# Substitutions at a nanobody interface with ribosomal protein bS16

The surface covered by the nanobody (VHH) combined hydrophobic strand and helix residues, a largely polar loop, and helices bearing arginines. It belonged to small ribosomal subunit protein bS16 from Planctomycetota. Nothing was measured experimentally: all structures and binding effects were computational predictions.

Target sequence: MVRIRLQRQGRRNAPFYRLNAIDQRTRRDGRVIEALGWFNPLEKDAEKQLSLNGERIQYWLSVGAQPTETVRDMLGRAELLPAKMKEQWEADRKHARDVVEQKKAAAEAEAAAAAAGEGEKAQG

Starting nanobody: DVQLVESGGGLVQPGGSLRLSCAASGDVLFINSVGWYRQAPGKQRELVATIRNDGGTEYADSVKGRFTISRDNAKNTVYLQMNSLRPEDTAVYYCNAEFLFGGLYKDEYWGQGTLVTVSS

Residues were numbered sequentially along each chain, rather than by an antibody scheme. Each mutant was made from, and compared with, the best design so far, termed the parent.

## 1. G102D

With G102D in place, the target was predicted to be engaged less well than by the parent. In CDR3, the backbone of Gly102 had hydrogen-bonded to target Gln49. The mutant could not be placed reliably, so a poor fit for aspartate was only an inference. The substitution was dropped.

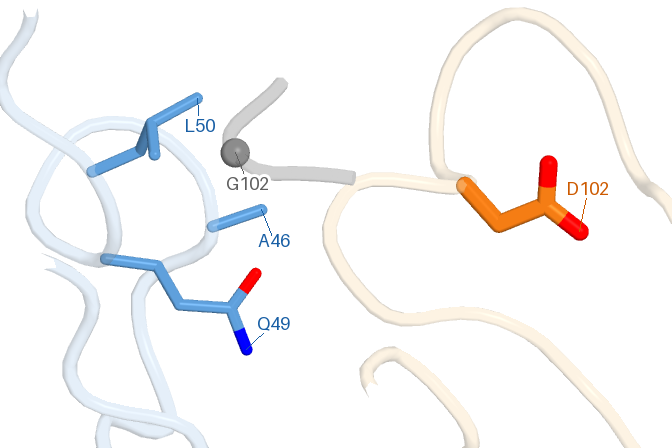
G102D laid onto the parent's pose, with the old residue gray, the new orange, and target Ala46, Gln49 and Leu50 blue. Dashes in these pictures mark polar contacts in a single prediction; only those that persist from model to model count as bonds in the text.

## 2. L104F

The L104F mutant was modelled as associating about as readily as the parent, which was retained. Leu104 in CDR3 had only grazed target Leu50 and Ala78. The mutant's pose was uncertain, leaving the ring's contacts unknown.

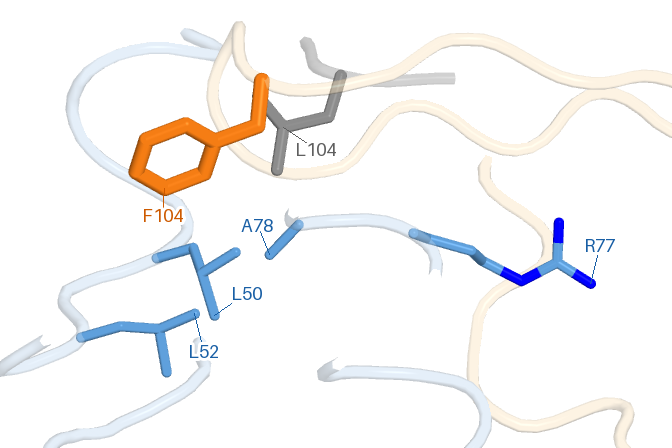
L104F with target Leu50, Leu52, Arg77 and Ala78.

## 3. N32L/N53F

As a variant of the parent, N32L/N53F was a weaker predicted binder and was discarded. Asn32 in CDR1 had brushed target Pro41 and Gln49, while Asn53 in CDR2 had hydrogen-bonded to the Pro41 backbone. A phenylalanine side chain cannot make that bond, but with paired substitutions and no reliable pose, the cause remained open.

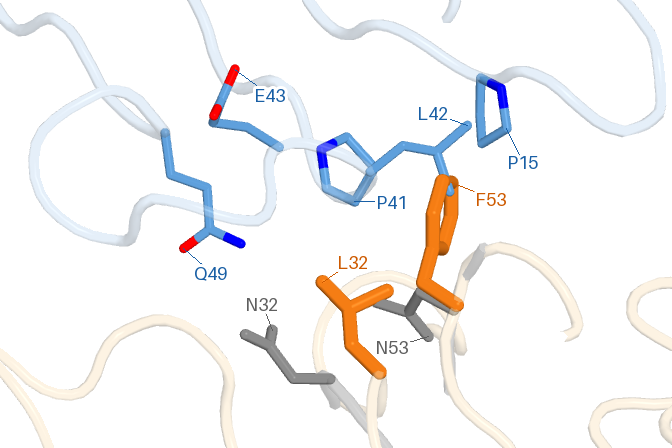
N32L/N53F laid onto the parent's pose, with target Pro15, Pro41, Leu42, Glu43 and Gln49.

## 4. F99W

F99W was expected to leave the complex about as stable as before. Tryptophan lay against target Arg77, as Phe99 of CDR3 had, suggesting that either ring offered a suitable face to the cationic side chain. Phenylalanine was kept.

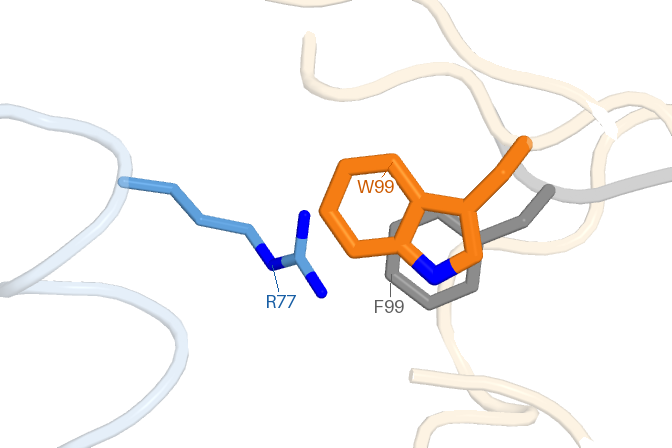
F99W beside target Arg77.

## 5. L100R

Applied to the parent, L100R was predicted to benefit binding. Leu100 in CDR3 had scarcely reached target Gln49, whereas arginine hydrogen-bonded to the backbone of target Glu43 and Lys44 and rested against Ala46. Its length and hydrogen-bond donors probably suited the carbonyls of this loop. The mutant became the parent.

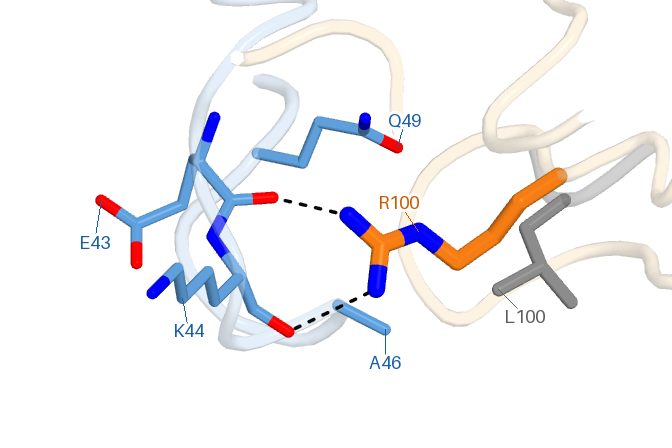
L100R with target Glu43, Lys44, Ala46 and Gln49.

## 6. D54Y

With D54Y in place, modelled engagement of the target improved on the parent's. Asp54 in CDR2 had formed a salt bridge with target Lys44; tyrosine packed against that lysine instead, and binder Arg52 no longer lay close to its like charge. Packing and reduced repulsion may together have outweighed the lost ion pair. D54Y was carried forward.

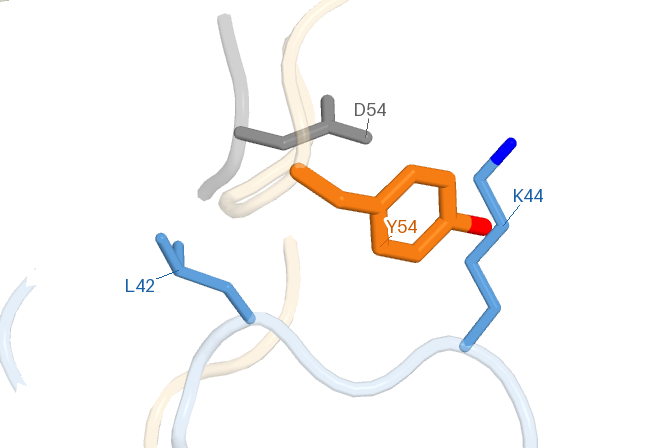
D54Y with target Leu42 and Lys44.

## 7. L29I/F101L

The L29I/F101L mutant was predicted to associate far more readily than the parent, and replaced it. Ile29 in CDR1 preserved leucine's packing against target Tyr17 and Phe39. In CDR3, Phe101 had contacted target Leu50, Met74, Arg77 and Ala78, of which Leu101 kept Met74 and Arg77. These reduced contacts did not explain the large gain, and neither substitution could be credited alone.

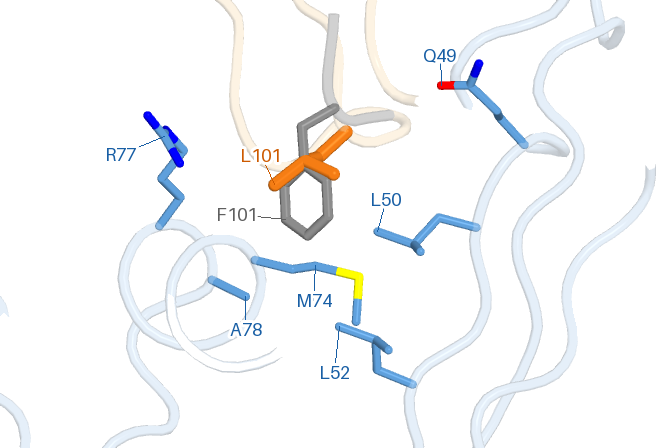
F101L with target Gln49, Leu50, Leu52, Met74, Arg77 and Ala78.

## 8. F99E

F99E was expected to weaken the complex and was not adopted. Glutamate maintained packing against target Arg77 and added a salt bridge, while binder Leu101 gained contact with target Leu50. However, binder Tyr109 lost its hydrogen bond to Arg77. Charge pairing apparently failed to compensate for the ring and that bond.

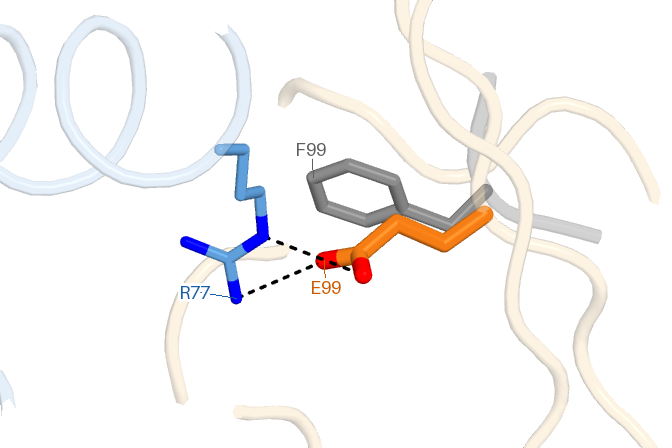
F99E beside target Arg77.

## 9. N53K

Introduced into the parent, N53K was predicted to be detrimental to binding. The hydrogen bond from binder Asn53 to the backbone of target Pro41 disappeared, and lysine found no lasting contact. The short amide, which seemed better matched to this site, was retained.

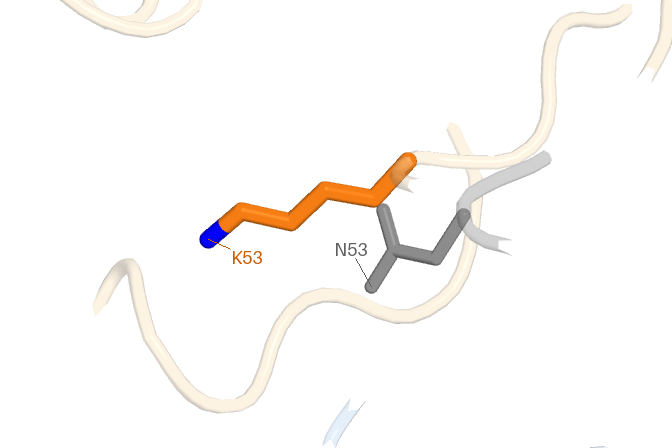
N53K with the parent laid onto the new pose and no target residue near enough to draw.

## 10. G103D/Y105F

With G103D/Y105F in CDR3, predicted engagement was about equal to the parent's. Asp103 preserved the main-chain hydrogen bond with target Ala46 and added packing against Ala46 and Glu47, but approached the latter's negative charge. Binder Phe105 lay against target Arg77 as tyrosine had. Gains and costs may have cancelled, and the parent stood.

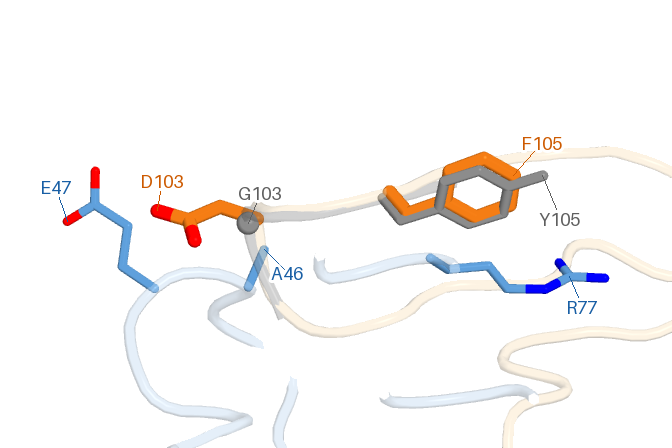
G103D/Y105F with target Ala46, Glu47 and Arg77.

## 11. I29F/Y54N

Relative to the parent, I29F/Y54N was computed to be a weaker binder and was set aside. Binder Phe29 reached target Leu6 and Thr70 as well as Tyr17 and Phe39, but Asn54 only skimmed target Leu42 and Lys44, giving up tyrosine's packing.

Elsewhere, binder Gln3 gained contact with target Val100, while binder Asp27 lost its packing on target Asp73, Tyr109 its bond to target Arg77, and Gln112 its packing on target Lys104. This suggested a shift across the interface, attributable to neither substitution alone.

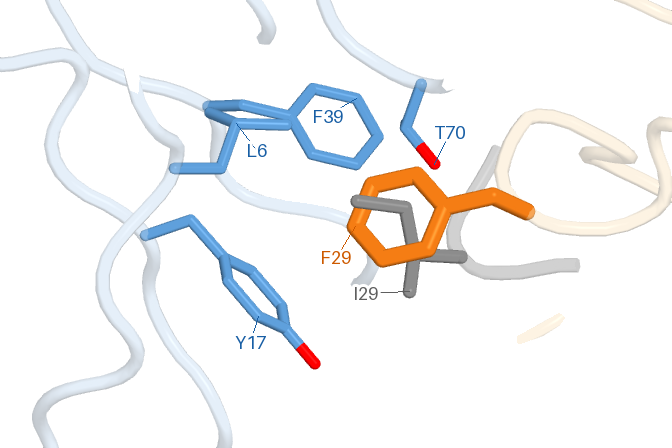
I29F with target Leu6, Tyr17, Phe39 and Thr70.

## 12. G102A

The G102A mutant was modelled as associating less readily than the parent. Alanine kept the backbone bond to target Gln49 and, along with binder Leu101, gained packing against target Leu50. However, binder Leu104 moved its packing from Leu50 to target Ala78, and binder Gly103 lost its main-chain bond with target Ala46. Even a methyl group appeared to disturb the loop, so glycine stayed.

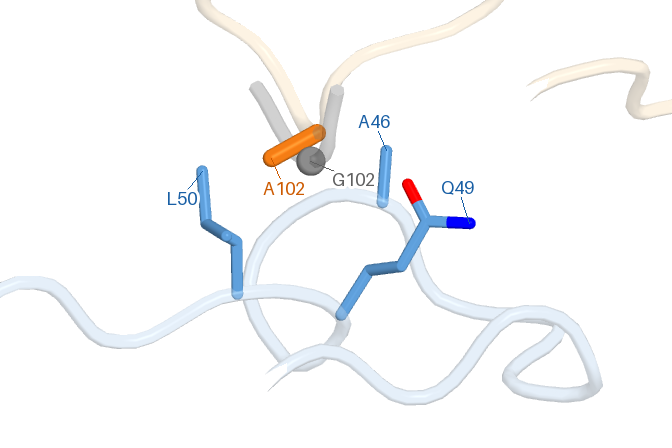
G102A with target Ala46, Gln49 and Leu50.

## 13. F99L

As a variant of the parent, F99L was a poorer predicted binder and was rejected. Leucine made only marginal contact with target Arg77, where phenylalanine had packed. New contacts of binder Leu101 with target Phe39 and Leu50, and of binder Leu104 with target Ala78, did not compensate. Together with F99W and F99E, this implied a preference for an aromatic ring.

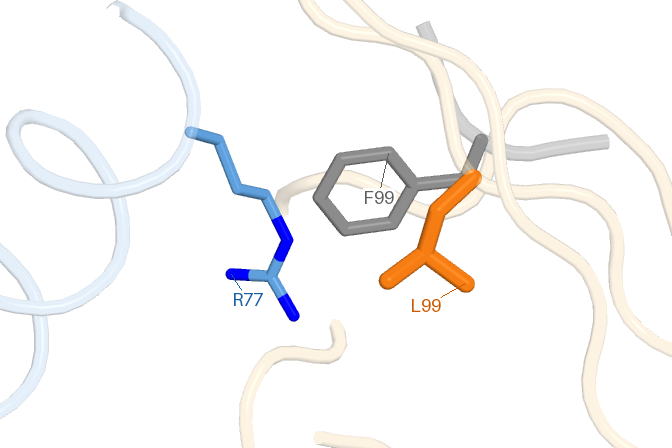
F99L beside target Arg77.

## 14. F30P/N32L

F30P/N32L was expected to weaken the complex greatly and was discarded. Phe30 in CDR1 had packed against target Phe39, Thr70 and Met74, while binder Asn32 had lightly touched target Glu43 and Gln49. No dependable pose emerged. Proline plausibly removed a hydrophobic anchor and constrained the backbone, although N32L, never tested alone, could also have contributed.

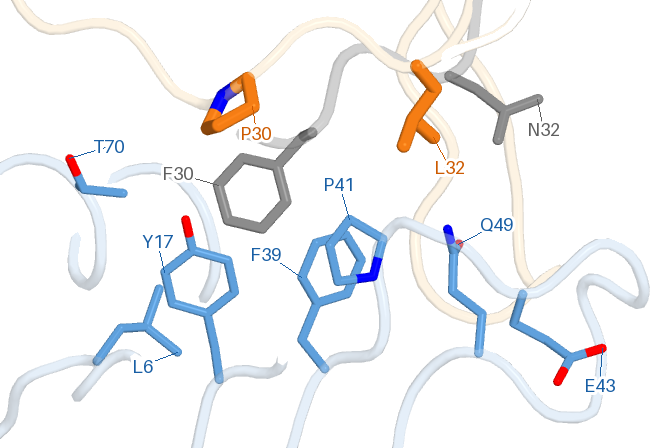
F30P/N32L laid onto the parent's pose, with target residues including Phe39, Glu43, Gln49 and Thr70.

## 15. I29V/Y109F

Applied to the parent, I29V/Y109F was predicted to impair binding and was not kept. Binder Val29 still contacted target Tyr17 and Phe39, whereas Phe109 in CDR3 lost tyrosine's hydrogen bond and hardly met target Arg77. The missing hydroxyl was a plausible cause, but its effect could not be separated from that of the smaller valine.

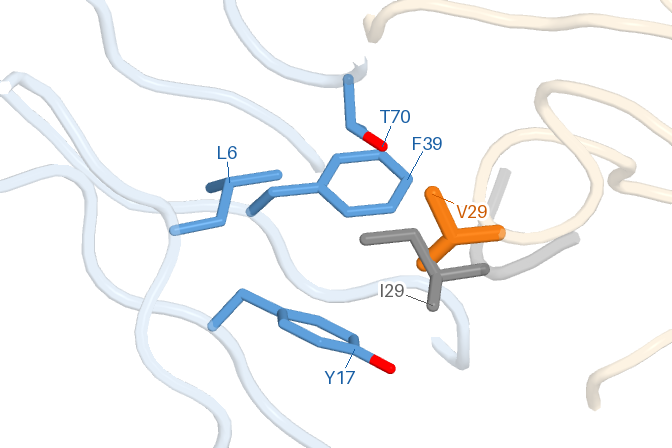
I29V with target Leu6, Tyr17, Phe39 and Thr70.

## The resulting interface

The best design carried L29I/D54Y/L100R/F101L. It was predicted to bind far better than the starting nanobody, and its interface was modelled with confidence.

Final nanobody: DVQLVESGGGLVQPGGSLRLSCAASGDVIFINSVGWYRQAPGKQRELVATIRNYGGTEYADSVKGRFTISRDNAKNTVYLQMNSLRPEDTAVYYCNAEFRLGGLYKDEYWGQGTLVTVSS

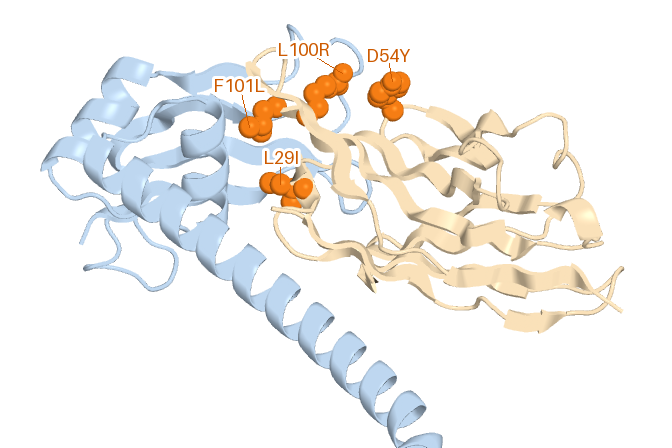
The final complex, with the target pale blue, the binder pale orange, and side chains differing from the start as orange spheres.

On the target's hydrophobic patch around Tyr17, Phe39 and Met74, the predictions favored binder Phe30 together with the aliphatic pair Ile29 and Leu101. Around target Arg77, they favored an aromatic ring at binder position 99, accompanied by another at 105 and the hydroxyl of Tyr109. Binder Asp1 and Asp27 supplied salt bridges to that arginine but were never varied.

Along the target loop from Pro41 to Gln49, the preferred binder offered hydrogen bonds to the backbone from Asn53 and Arg100, packing from Tyr54, and glycine at 102. The predictions argued against a side chain at binder position 102, a non-aromatic residue at 99 and replacement of Asn53. On the evidence of paired substitutions only, they also disfavored proline at 30 and leucine at 32. Added contacts or salt bridges did not by themselves improve predicted binding, particularly where existing hydrogen bonds were lost.